Mutating a nanobody against a Vibrio DUF2218 protein

The target is a DUF2218 domain-containing protein from Vibrio, possibly just one domain of it.

Target sequence: MKKEATIHSEHASKYLTVLCRHFSRKVESVWDEYRGHVIFPMGEAQFYADQSRQTLRIECEADDEVKLKHVLAIIEGHVHLFSRRESLQLDWVVMAV

The binder is a 121-residue nanobody, numbered sequentially rather than by an antibody scheme.

Starting design: QVQLVESGGGLVQAGGSLRLSCAASGRTDRIWSMGWFRQAPGKEREFVAVVHFVRSKTDYAHSVKGRFTISRDNAKNTVYLQMNSLKPEDTAVYYCAVSERPYGKDNFDYWGQGTQVTVSS

The site lies mostly on strands and includes target V30, R35, H37, I39, Y48, R57 and E59. Nothing here is measured: all structures and outcomes are computed predictions. Each mutant is made from the running best and compared with it, and mutated positions always belong to the binder.

Problem. CDR1 residue R30 lies against target Y48 and forms a salt bridge with E59, while Y103 in CDR3 covers target V30, H37 and I39. Predict the direction in which R to I at position 30, with Y to F at position 103, shifts affinity.

Solution. Downward; predicted affinity drops sharply, and the starting design stays. The mutant has no reliable placement on the target. Isoleucine cannot form the salt bridge and phenylalanine lacks a hydroxyl, so either could be responsible.

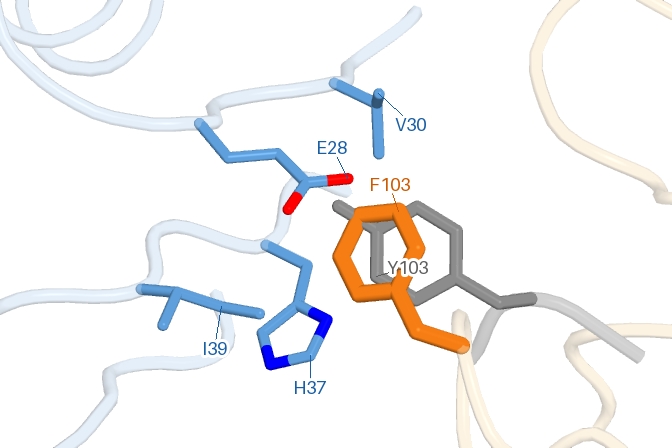
Y to F at position 103, with the old side chain gray, the new one orange, and target E28, V30, H37 and I39 blue. Here and below, any dashes link polar atoms that lie close in one sampled model; the text counts only contacts that most of the models share.

Problem. W32 in CDR1 rests on target R35, G36, H37 and Y48, hydrogen bonding to Y48; R55 in CDR2 touches target V30. For the mutant with W to F at position 32 and R to F at position 55, indicate the direction of any change in binding.

Solution. Downward: modelled binding deteriorates greatly, and no trustworthy complex emerges. Phenylalanine lacks tryptophan's breadth and ring NH, which may matter, but position 55 changes too.

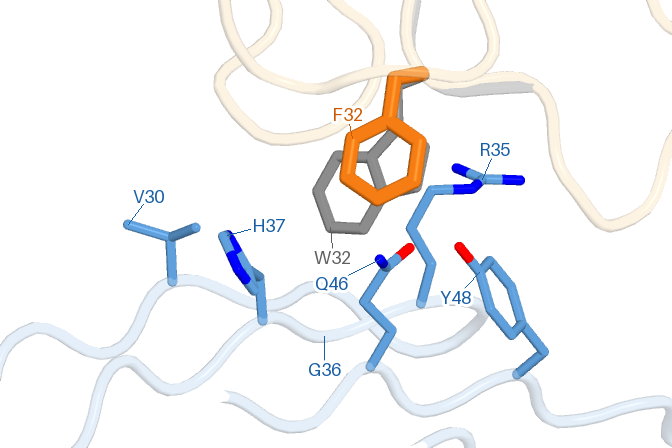
W to F at position 32, overlaid on the earlier pose near target R35, H37 and Y48.

Problem. F53 in CDR2 leans on target R35. What happens to binding when the binder carries F to W at position 53?

Solution. Binding is predicted to deteriorate, and the docking becomes uncertain. Either ring can lie against arginine, so the larger one may simply lack room.

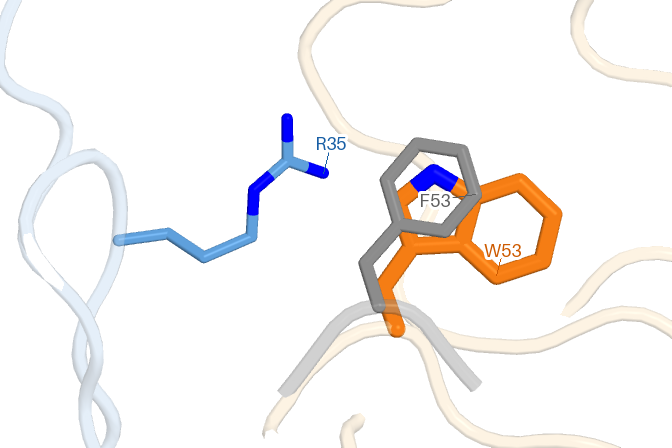
F to W at position 53, beside target R35.

Problem. Binder R30 pairs with target E59, and Y103 sits over target V30, H37 and I39. If R to I at position 30 and Y to W at position 103 were made, would binding suffer?

Solution. Yes, it is expected to suffer badly, with no dependable binding geometry. Both mutants with I30 fare poorly, casting suspicion on the lost arginine without isolating it.

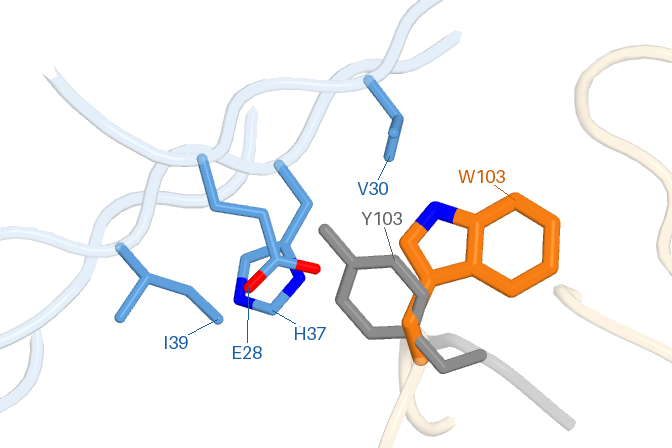
Y to W at position 103, among target E28, V30, H37 and I39.

Problem. Binder W32 spans target R35, G36, H37 and Y48, and P102 in CDR3 touches target H37 and Q46. Classify the effect on affinity of W to R at position 32 with P to S at position 102: enhancing, neutral, or detrimental?

Solution. Strongly detrimental in the prediction, which settles on no clear arrangement. Arginine brings positive charge near target R35, and serine may loosen the loop; the effects cannot be separated.

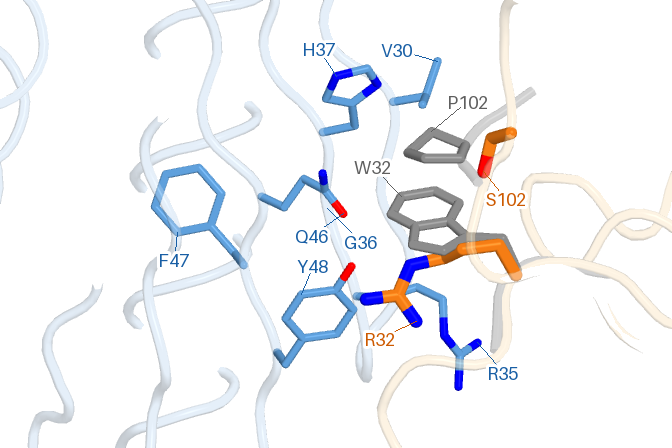
W to R at position 32 and P to S at position 102, overlaid on the earlier pose near target R35, H37, Q46 and Y48.

Problem. Binder R27 is near the similarly charged target R57, I31 makes a backbone hydrogen bond with target R35, and V54 touches target V30, W31 and R35. Predict how affinity shifts with R to Q at position 27, I to M at position 31 and V to I at position 54.

Solution. Downward; computed affinity drops. Q27 has no lasting partner, M31 only grazes R35, and I54 adds target D32 to its neighbours. The lost backbone bond may outweigh that addition, though no mutation is isolated.

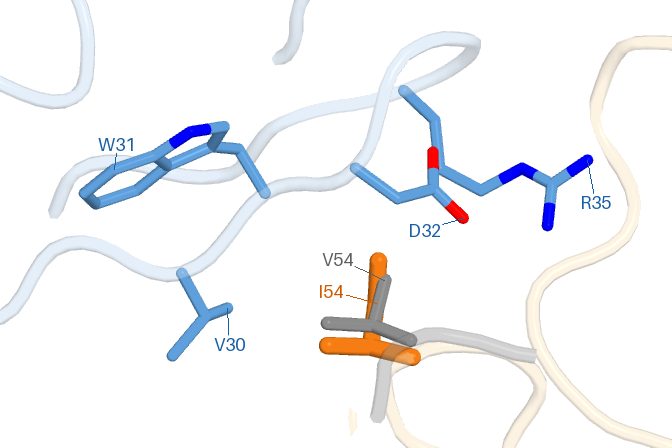
V to I at position 54, with target V30, W31, D32 and R35.

Problem. Binder W32 and F53 both lie against target R35, and W32 also bonds to Y48. For W to H at position 32 with F to Q at position 53, indicate the direction of any change in binding.

Solution. Downward: predicted binding is far weaker, and the binder's position is unresolved. Shrinking both aromatic side chains plausibly removes too much cover from R35.

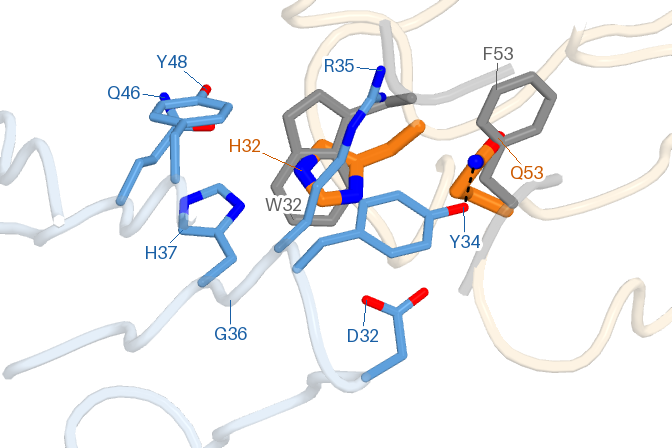
W to H at position 32 and F to Q at position 53, near target R35, H37 and Y48.

Problem. Binder R27 is near target R57, R55 touches target V30, and Y103 covers target V30, H37 and I39. What happens to binding with R to L at position 27, R to Y at position 55 and Y to Q at position 103?

Solution. Binding is predicted to improve, and this mutant becomes the running best. L27 makes no persistent contact, Y55 rests on V30 and hydrogen bonds to H37, and Q103 lies against H37 alone. The new bond or relief of charge repulsion might help, but the credit cannot be assigned.

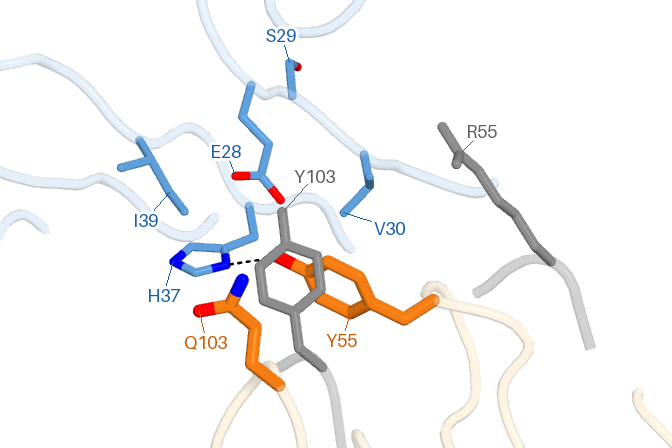
R to Y at position 55 and Y to Q at position 103, with target V30, H37 and I39.

Problem. In the running best, F53 only brushes target R35. If F to W at position 53 were made here, would binding suffer?

Solution. Yes, modelled binding would suffer severely, leaving no credible docking. So light a contact explains little, but two losses with tryptophan suggest that extra bulk fits poorly.

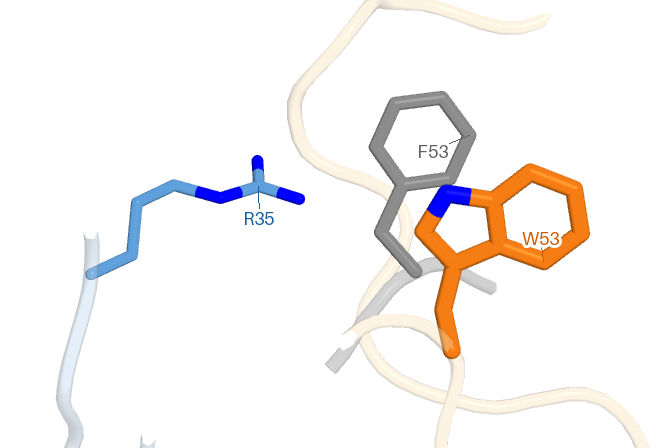
F to W at position 53, next to target R35.

Problem. Binder R30 now presses on target Y48 and R57 while pairing with E59. Classify the effect of R to W at position 30: enhancing, neutral, or detrimental?

Solution. Highly detrimental to predicted affinity, with the placement left in doubt. This single mutation shows that R30 matters, presumably because a large neutral ring cannot replace its salt bridge.

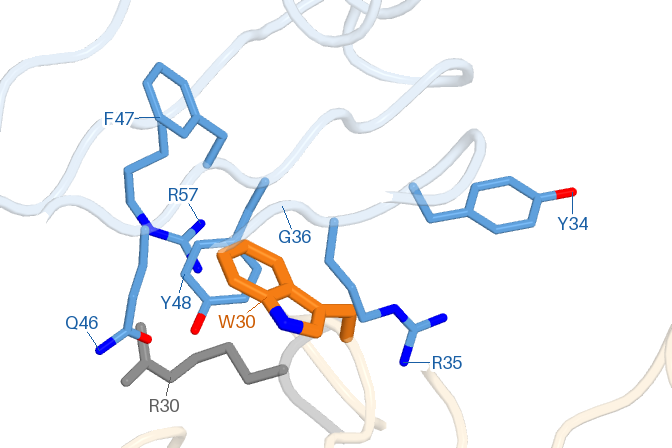
R to W at position 30, overlaid on the earlier pose near target R35, Y48 and R57.

Problem. Binder Y55 touches target V30 and hydrogen bonds to H37. Predict the direction in which Y to K at position 55 shifts affinity.

Solution. Neither direction; computed affinity is about the same, and the running best keeps Y55. K55 holds no consistent contact, suggesting that the tyrosine's interactions are dispensable here.

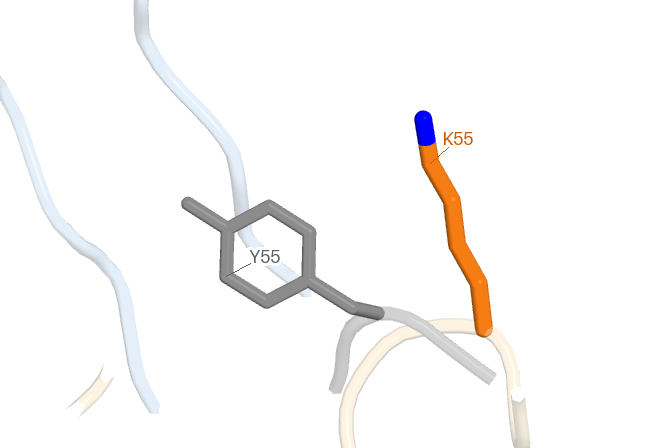
Y to K at position 55, with the old binder overlaid on the new pose and no target residue near enough to draw.

Problem. Binder V54 nestles against target V30, W31 and R35. For V to F at position 54, indicate the direction of any change in binding.

Solution. Downward: expected binding deteriorates markedly, and no convincing complex forms in the model. A spot that suits valine is probably too tight for a ring.

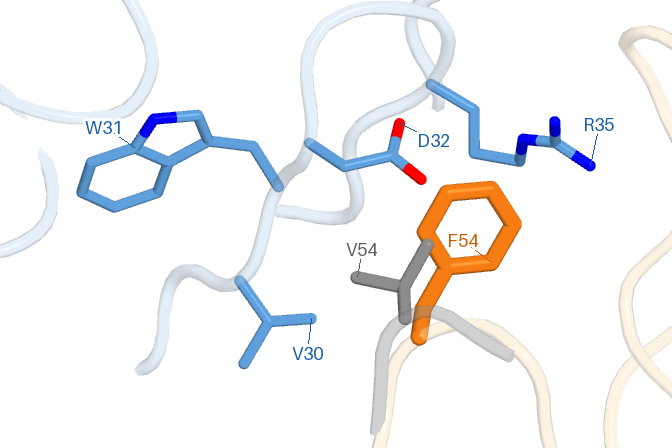
V to F at position 54, overlaid on the earlier pose near target V30, W31, D32 and R35.

Problem. Binder F53 skims target R35, and P102 meets target H37 and Q46. What happens to binding with F to L at position 53 and P to V at position 102?

Solution. Predicted binding deteriorates steeply, and the orientation is uncertain. Both replacements are hydrophobic, so shape may be the issue, but neither is tested alone.

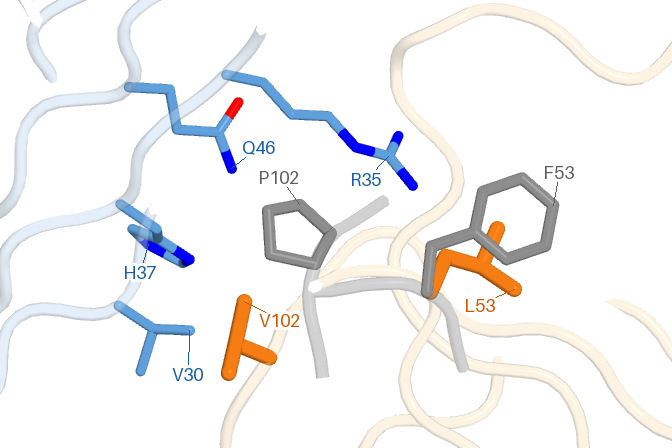
F to L at position 53 and P to V at position 102, with target V30, R35, H37 and Q46.

Problem. Binder R30 reaches target Y48, R57 and E59. If R to G at position 30 were made, would binding suffer?

Solution. Yes, heavily, according to a prediction that cannot place the binder securely. Glycine gives up both packing and charge. Losses with small and large replacements alike suggest that arginine's reach and charge matter.

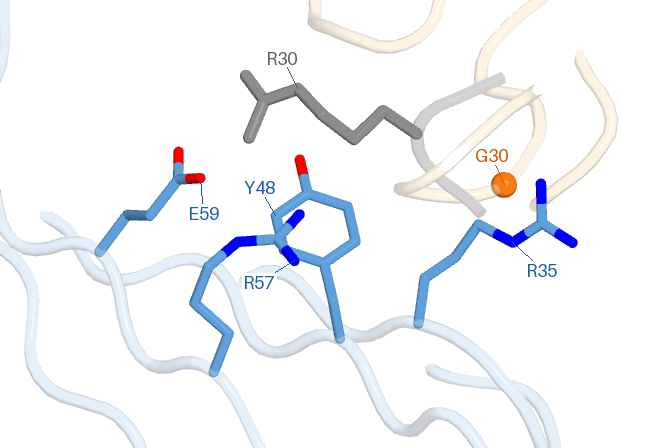
R to G at position 30, overlaid on the earlier pose near target Y48, R57 and E59.

Problem. Binder L27 has no regular partner on the target. Classify the effect of L to R at position 27: enhancing, neutral, or detrimental?

Solution. Enhancing in the prediction, making this the running best. The restored R27 again sits near positive target R57, which does not explain the gain. Binder Y55 acquires a hydrogen bond to the backbone of target W31, perhaps through a small shift in docking. The earlier improvement therefore probably came from position 55, position 103 or both.

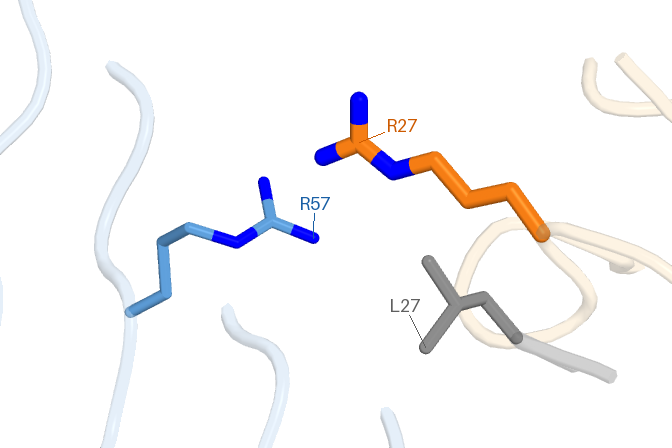
L to R at position 27, near target R57.

Problem. Binder P102 touches target H37 and Q46, while Q103 now both contacts and hydrogen bonds to H37. Predict how affinity shifts with P to E at position 102 and Q to L at position 103.

Solution. Upward; modelled affinity rises, and both mutations are kept. E102 lies against target V30, L103 covers target E28, V30, H37 and I39, and each makes a backbone hydrogen bond with H37. Binder R101 gains contact with H37 and a salt bridge to target E44, and R27 pairs with target E59, although W32 stops packing against target Y48.

Proline has no backbone NH, so replacing it may let CDR3 bond along the strand while leucine covers the nonpolar V30 and I39. Removing proline may not suffice, since the mutants with S102 and V102 lose ground, albeit alongside other mutations.

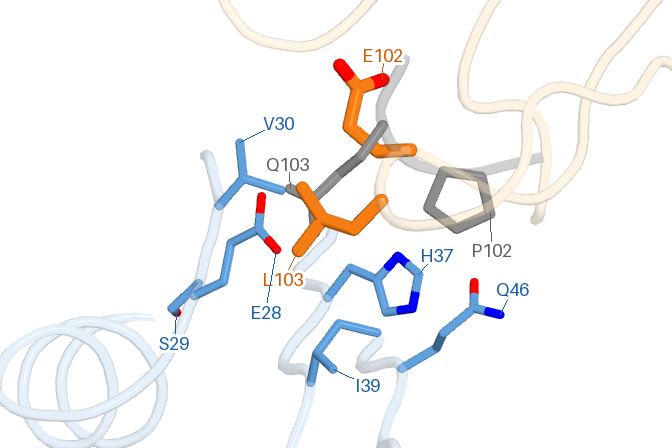
P to E at position 102 and Q to L at position 103, with target E28, V30, H37, I39 and Q46.

This last mutant is the overall best, differing from the start by R to Y at position 55, P to E at position 102 and Y to L at position 103. Its predicted binding is far better than the starting design's, though the interface is modelled with only moderate confidence.

Final design: QVQLVESGGGLVQAGGSLRLSCAASGRTDRIWSMGWFRQAPGKEREFVAVVHFVYSKTDYAHSVKGRFTISRDNAKNTVYLQMNSLKPEDTAVYYCAVSERELGKDNFDYWGQGTQVTVSS

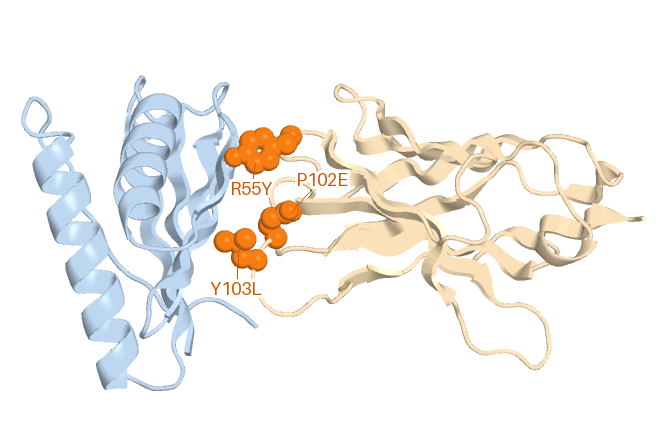
The final complex, with the target pale blue, the binder pale orange and side chains that differ from the start as orange spheres.

In CDR1, the predictions favor arginines at positions 27 and 30, facing target E59 despite nearby R57, with D29 pairing with R57 itself. They also favor keeping I31, for its backbone bond to target R35, and W32, whose broad ring lies over target R35 to H37 and bonds to Q46 and Y48, although neither is mutated alone.

In CDR2, they favor phenylalanine at position 53 against target R35 and a compact valine at 54; position 55 accepts tyrosine or lysine. In CDR3, they favor E102 and L103 together, giving backbone bonds to target H37 and nonpolar cover for V30 and I39, with R101 reaching target E44. The clearest things to avoid, by these predictions, are replacing R30 and putting bulkier rings at positions 53 or 54.